# Nanobody variants against a Pseudovibrio phage tail assembly protein

The target was a phage tail assembly protein from Pseudovibrio.

Target sequence: MNQITVKLQVPVEHDGRTYNELVFREPTVADMITAEKFEKETLESNAVLLAAMADVSLPVIKRLKVYDYNACDTLTVPLFLPPDKRPGEGEDPNVEAVTEKP

Starting nanobody, numbered sequentially along the chain: EVQLVESGGGLVQPGGSLTLSCAASGFTSIPDLTAWYRQAPGKKRELVAGINKDDYTGYMDSVKGRFTISRDNAKNSVYLQMNSLRAEDTAVYYCAAIIILSPRPGDYIDYWGQGTLVTVSS

In silico complex, binder last:
């Protein structure tokens, strides 16, 4: 449902397929568990998570140029926001406490 | 105090255009990510587009090619240019600013505006 397409500056080739963009879906807890089990380093475990969200094999993410990886990393953050947050009501930093501004 | 104020919503005919603005104040630096979300009546909030501090952009598939997100750092504002509007684009559009504190999961601060209504009707 919530998906975001990130266009790559440098296409990635893997297994005879060229990736010019990646389409990331909302992560599940299963995706996060898989990433934590595979690798605890921030970079590699996050790469596993991104690969799961984009439904691609890990080598596709590992072959990204750093600037394309960083774009994927930052532009997918909104997919982690709870769908039931109420805009116009806010509390603490982990909720919509300061998002209702004139 | 951190504030986000959306503007530019209104009534427009199918095929028309609108530009939404998200004016930010109270931030000490450019947020890591600014994103537009929308929520139609009876539907879940959905991501529309995002722009990071390096001006990389990402788009929901249904708006790709029709909507363009951009930023003007001098005005502390992020814009959503909406072209070729359709009835299904009718929603309240929210601007969100995200400061990433550490790698995932869930270690970030999000700020939200109050929303601006876009109605696309013939």
């Amino acid at each position: 449902m919530n998906q975001i397409t990130v266009k790559l500056q440098v296409p990635v080739e893997h297994d005879g397929r060229t990736y010019n963009e990646l389409v990331f879906r909302e992560p599940t807890v299963a995706d996060m568990i898989t990433a934590e089990k595979f690798e605890k380093e921030t970079l590699e475990s996050n790469a596993v998570l991104l690969a799961a969200m984009a439904d691609v094999s890990l080598p596709v993410i590992k072959r990204l140029k750093v600037y394309d990886y960083n774009a994927c990393d930052t532009l997918t953050v909104p997919l982690f926001l709870p769908p039931d947050k109420r805009p116009g009501e806010g509390e603490d930093p982990n909720v919509e406490a300061v998002t209702e501004k004139p | 105090e951190v504030q986000l104020v959306e503007s530019g919503g209104g009534l427009v005919q199918p095929g028309g255009s609108l530009t939404l603005s998200c004016a930010a104040s109270g931030f000490t630096s450019i947020p890591d990510l600014t994103a537009w979300y929308r929520q139609a009546p009876g539907k879940k909030r959905e991501l529309v587009a995002g722009i990071n501090k390096d001006d990389y952009t990402g788009y929901m598939d249904s708006v790709k090619g029709r909507f363009t997100i951009s930023r003007d750092n001098a005005k502390n504002s992020v814009y959503l240019q909406m072209n070729s509007l359709r009835a299904e684009d009718t929603a309240v559009y929210y601007c969100a600013a995200i400061i990433i504190l550490s790698p995932r999961p869930g270690d970030y601060i999000d700020y939200w505006g109050q929303g601006t209504l876009v109605t696309v009707s013939s």

All structures and changes in binding described here were predicted by computation rather than observed in experiments.

## CDR contacts along the target's helical surface

The first design combined T57L, P103Y and G106S, and computed binding went down relative to the start. Binder Thr57 in CDR2 had only grazed target Thr5 and Leu75, while Pro103 and Gly106 in CDR3 had made no stable contact. The variant could not be placed reliably, and these sparse contacts did not explain why.

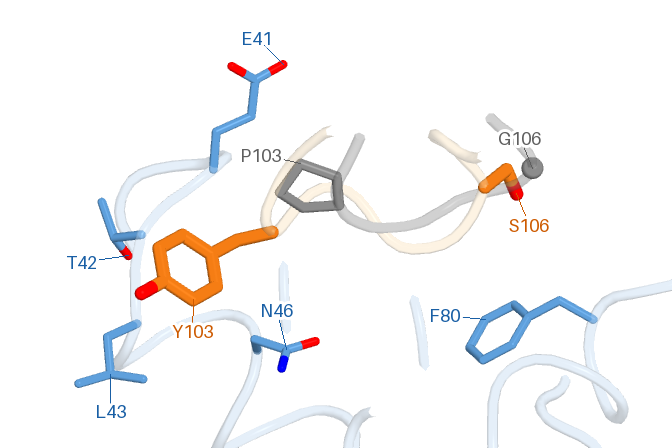
P103Y and G106S with target Glu41, Thr42, Leu43, Asn46 and Phe80, showing old side chains in gray, new ones in orange and the target's in blue. Here and below, any dashes link polar atoms that lie close in one sampled model; the text counts only contacts that most of the models share.

Made from the start, L33Y, T57F and G58M had a negative predicted effect. Binder Leu33 in CDR1 had rested against target Leu75 and Pro78, and binder Gly58 had lain near target Ile4, Thr5 and Leu75. No clear binding mode emerged, perhaps because the larger side chains crowded the area around Leu75.

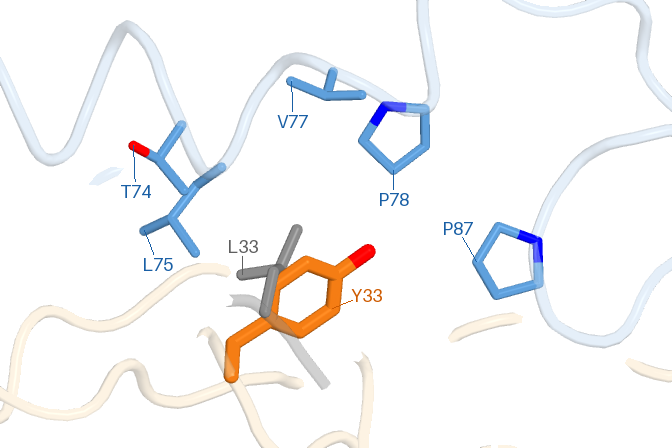
L33Y with target Thr74, Leu75, Val77 and Pro78.

With L33R, I100L and R104L, the nanobody was expected to be a far weaker binder than the start. Binder Ile100 had touched target Val77, while binder Arg104 had formed a salt bridge with target Asp73, hydrogen-bonded to its backbone and to Thr76, and leaned on Phe80. The new arrangement was uncertain. Leaving Asp73 without its partner and putting a charge at the nonpolar site of Leu33 were both plausible costs.

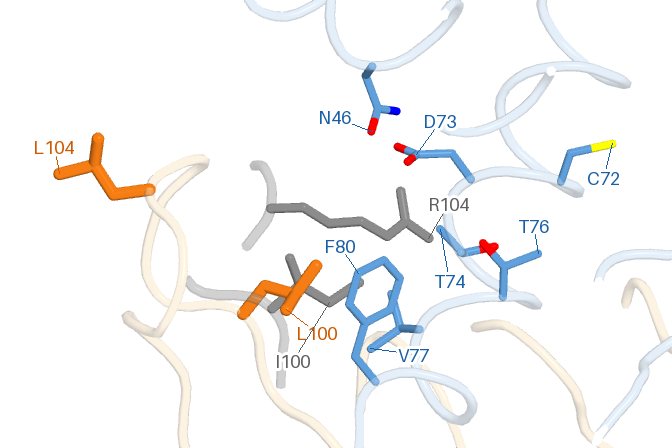
R104L and I100L laid onto the earlier pose, with target Asp73, Thr76, Val77 and Phe80.

Pairing Y56F with I98Y made computed binding go up from the start. In a shifted pose, binder Phe56 still lay against target Gln9, Tyr67 and Ala71, though the tyrosine's hydrogen bond to Gln9 was gone. Binder Tyr98 packed against target Leu81, which isoleucine had only brushed. The ring's longer reach may have helped, but neither replacement was tested alone. Both were carried forward in the best design so far.

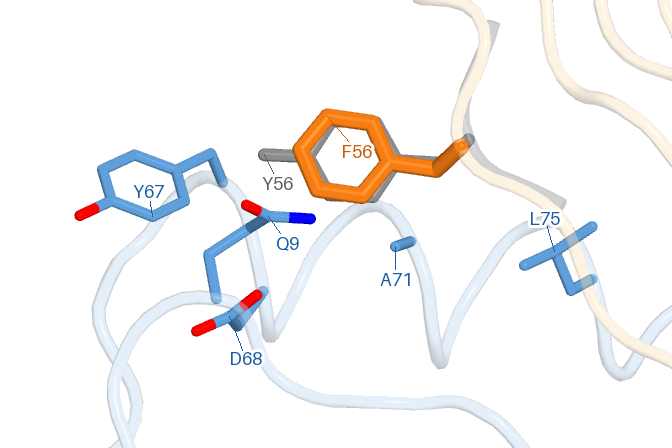
Y56F with target Gln9, Tyr67, Asp68 and Ala71.

## CDR2 between the target's strand and helix

G58R alone had a strongly negative predicted effect on that design. Binder Gly58 had sat close to target Ile4, Thr5 and Leu75, and with arginine the complex was no longer well defined. This suggested little room for a long, charged side chain between strand and helix.

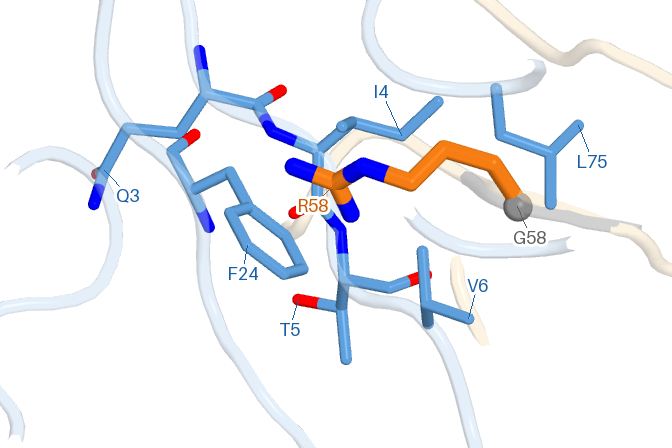
G58R laid onto the earlier pose, with target Ile4, Thr5, Val6 and Leu75.

After L33Y and F56A, computed binding went down sharply from the best design so far. These replacements altered the side chains facing target Leu75 and Pro78 on one side and Gln9, Tyr67 and Ala71 on the other, and no dependable pose remained. Excess bulk at position 33, loss of the ring at 56, or both could have been responsible.

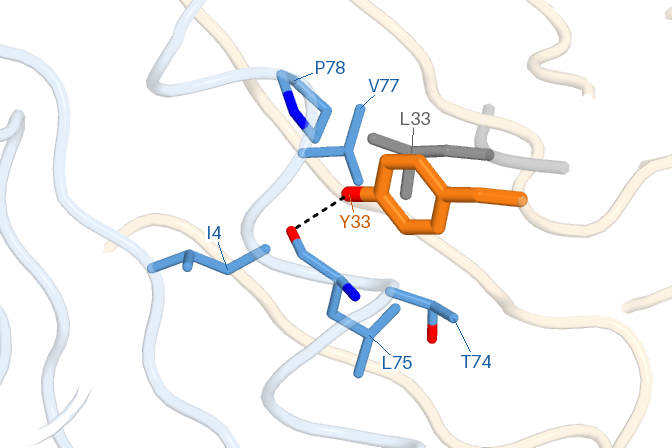
L33Y with target Ile4, Thr74, Leu75 and Pro78.

The design carrying N52L, T57Y and P103H was expected to be a weaker binder than the best design so far. Binder Leu52 exchanged asparagine's hydrogen bond to target Thr74 for packing against Ala71, Thr74 and Leu75. Binder Tyr57 merely skimmed target Leu75, and binder His103 gained a hydrogen bond to target Asp73. The new contacts apparently did not repay the costs of the combination.

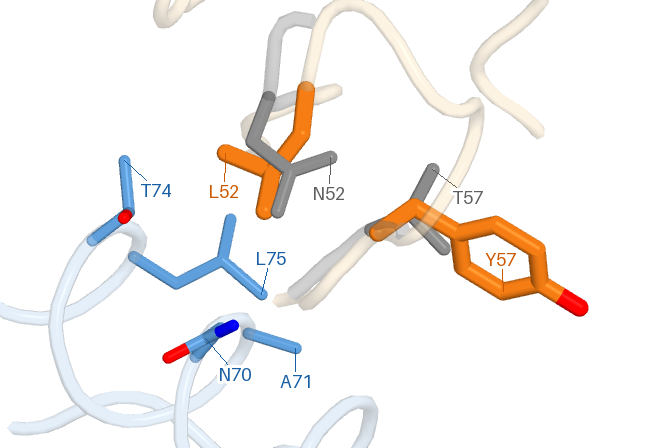
N52L and T57Y with target Asn70, Ala71, Thr74 and Leu75.

For T57L with P103Y, the predicted effect on the best design so far was negative. Both positions stayed in marginal contact, 57 near target Thr5 and Leu75 and 103 near target Asp73. Binder Tyr37 and Tyr98 even gained packing against target Pro78, so the contacts left the decline unexplained.

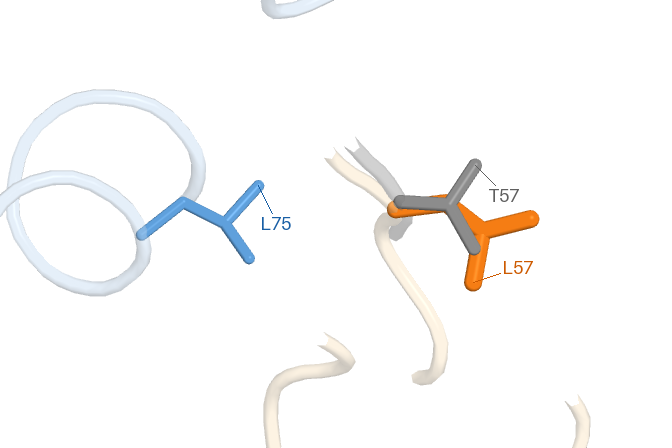
T57L with target Leu75.

F56W and Y59T together sent computed binding far down from the best design so far. Binder Phe56 had fitted against target Gln9, Tyr67 and Ala71, and binder Tyr59 had shared a backbone hydrogen bond with target Thr5. The variant's placement was unresolved. Tryptophan may have been too large, or threonine may have disturbed the backbone pairing.

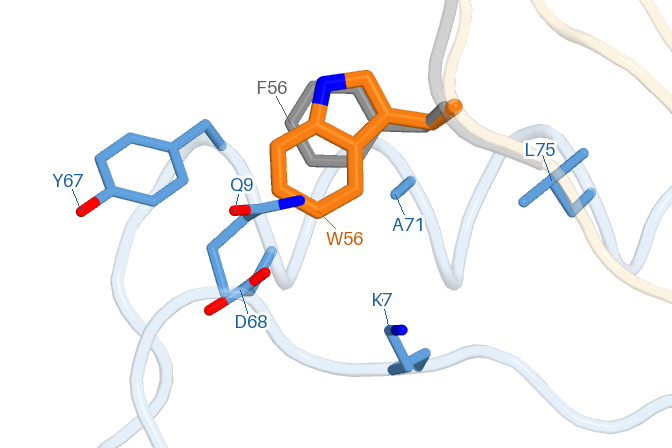
F56W with target Lys7, Gln9, Tyr67 and Ala71.

Introducing Y59L and I100Q into the best design so far gave a predicted weaker binder. No trustworthy pose showed what became of the backbone bond to target Thr5, or of binder Ile100's former contacts with target Thr74 and Val77. Leucine could in principle make the same backbone bond, so any harm there was probably indirect, while glutamine may have packed less well than isoleucine.

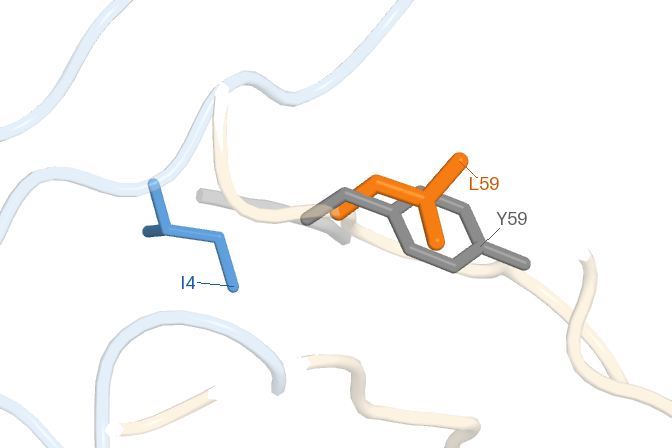
Y59L with target Ile4.

When F56Y, G58A and P105R were combined, computed binding went down against the best design so far. The pose moved, binder Tyr56 added a hydrogen bond to target Asp68, and binder Ala58 pressed against target Ile4 and Leu75. Position 105 had no lasting contact before or after. Even a methyl group at 58 might have displaced CDR2, although the added contacts gave no clear cause.

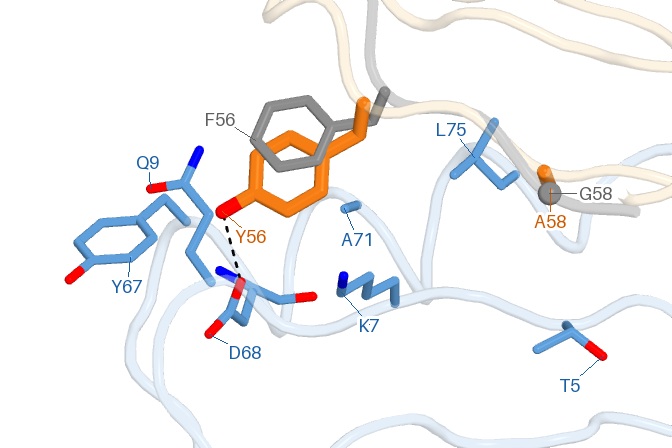
F56Y and G58A with target Thr5, Gln9, Tyr67, Asp68 and Leu75.

## CDR3 beside target Pro78 and Leu81

The single replacement Y108A had a positive predicted effect on the best design so far. Binder Tyr108 had packed against target Leu81, whereas alanine only grazed Val77 and Leu81. The nanobody shifted, bringing its Tyr98 onto target Pro78 and its framework Leu47 onto target Asn2. Removing the ring seemed to allow a better fit elsewhere, and Y108A was kept alongside Y56F and I98Y.

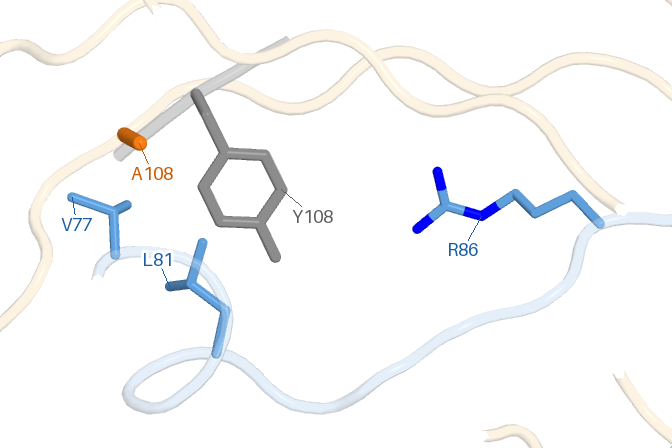
Y108A with target Val77, Leu81 and Arg86.

On this new background, F56I and Y98I were expected to give a much weaker binder. Binder Ile56 retained the phenylalanine's partners and added target Asp68, but binder Ile98 lost hold of target Pro78 and Leu81. As the pose changed, hydrogen bonds to target Asn2 and Thr74 disappeared, while new contacts included a backbone bond from binder Thr57 to target Lys7. The result suggested that at least one of the rings mattered.

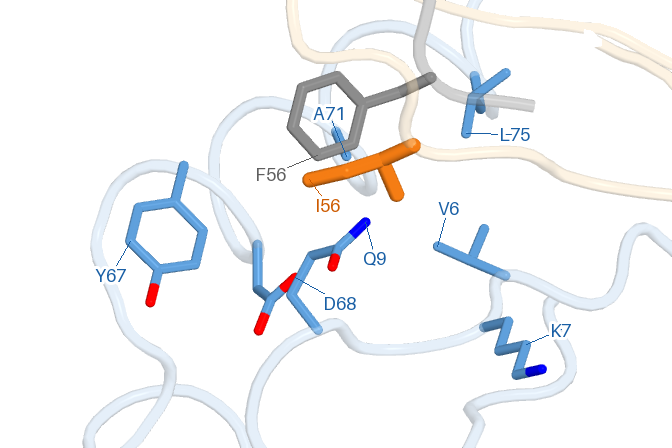
F56I with target Lys7, Gln9, Tyr67, Asp68 and Ala71.

## Around target Asp73, Thr74 and Leu75

G58R was next applied to the best design so far, now containing Ala108, and computed binding went down steeply. Glycine's light contacts with target Ile4, Thr5 and Leu75 gave way to an ill-defined complex. Arginine had thus been unfavorable in two backgrounds, consistent with a lack of space.

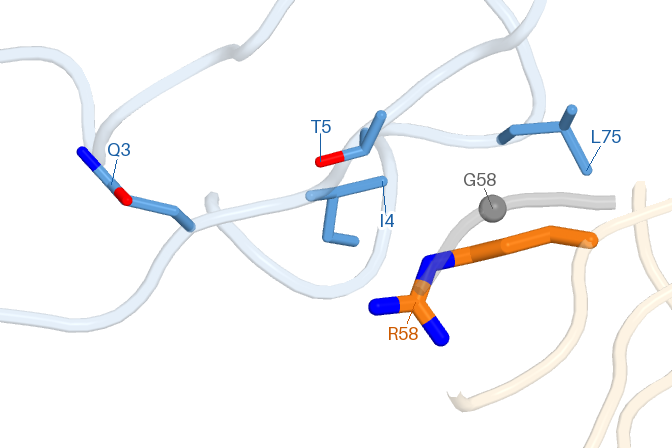
G58R with target Gln3, Ile4, Thr5 and Leu75.

The predicted effect of L33F alone on the best design so far was strongly negative. Binder Leu33 had nestled against target Leu75 and Pro78, and the variant found no convincing position. Because phenylalanine is also hydrophobic, size or shape was the likely difficulty, in keeping with the tyrosine and arginine variants.

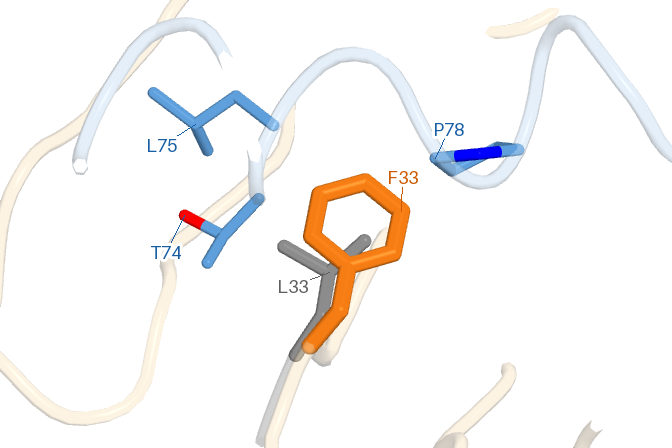
L33F laid onto the earlier pose, with target Thr74, Leu75 and Pro78.

A design with N52F and P105R was expected to bind far more weakly than the best design so far. Binder Asn52 had hydrogen-bonded to target Thr74, and binder Pro105 had, in this background, rested on target Met32 and Phe80. The new geometry was unreliable. A ring at 52 may have crowded the helix, and arginine may have suited proline's nonpolar partners poorly.

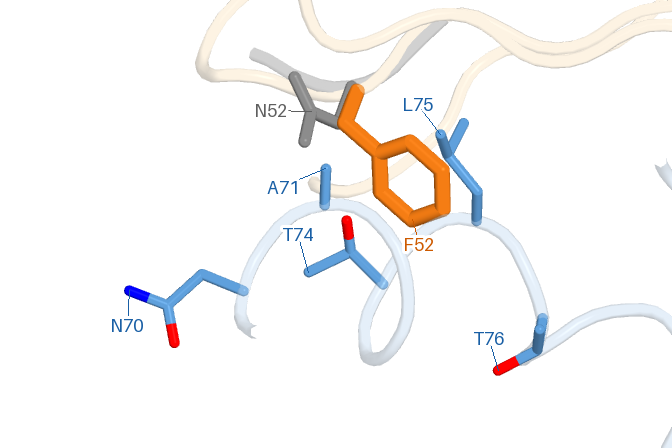
N52F laid onto the earlier pose, with target Ala71, Thr74 and Leu75.

With N52T, I100R and R104A, computed binding went up over the best design so far. Binder Thr52 packed against target Thr74 and Leu75 in place of asparagine's hydrogen bond. Binder Ala104 gave up the arginine's contacts, but binder Arg100 took over the salt bridge to target Asp73 while still touching Val77. In the shifted pose, binder Leu33 reached target Thr74, binder Trp112 met target Pro83, and binder Pro105 traded target Met32 for Leu49. Relocating the charge plausibly made Arg104 dispensable, although the three replacements could not be credited separately. All were kept.

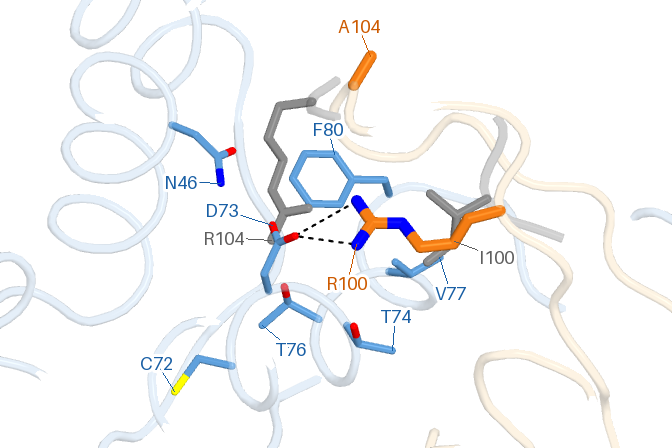
R104A and I100R with target Asp73, Thr74, Thr76, Val77 and Phe80.

## The interface as a whole

The best design overall carried N52T, Y56F, I98Y, I100R, R104A and Y108A, and was predicted to be a far stronger binder than the start, with a confidently modelled interface.

Final sequence: EVQLVESGGGLVQPGGSLTLSCAASGFTSIPDLTAWYRQAPGKKRELVAGITKDDFTGYMDSVKGRFTISRDNAKNSVYLQMNSLRAEDTAVYYCAAYIRLSPAPGDAIDYWGQGTLVTVSS

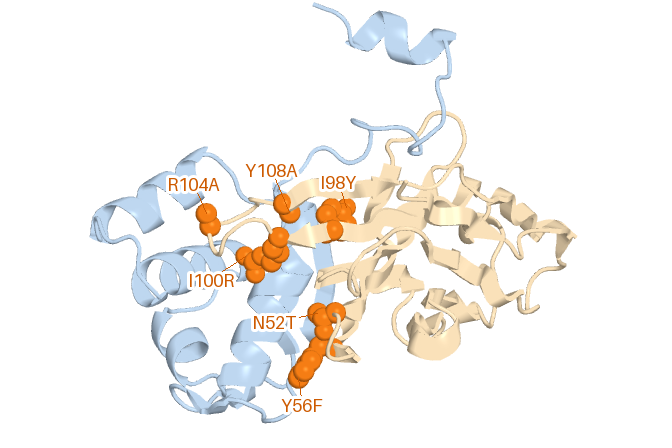
The final complex, with the target in pale blue, the binder in pale orange and side chains that differ from the start as orange spheres.

The predictions favored closely sized side chains along the target's helical surface. These were leucine at binder position 33 against target Thr74, Leu75 and Pro78, a compact residue such as threonine at 52, phenylalanine at 56 against target Gln9, Tyr67 and Ala71, and tyrosine at 98 over target Pro78 and Leu81. The favored designs also kept an arginine paired with target Asp73, finally from position 100, with binder Pro105 covering target Leu49 and Phe80.

On one flank, binder Leu47 and Tyr59 made backbone hydrogen bonds to target Asn2 and Thr5, and binder Lys64 paired with target Glu21. On the other, binder Tyr37, Arg45, Asp110 and Trp112 held the target loop bearing Pro83 and Arg86.

Single replacements gave the firmest guidance: the predictions favored leucine over phenylalanine at 33, glycine over arginine at 58, and alanine over tyrosine at 108. More tentatively, since they appeared only in combinations, the predictions argued against other side chains at 58, bulkier residues at 52, 57 and 103, alanine, isoleucine or tryptophan at 56, and replacing Tyr59 or Pro105.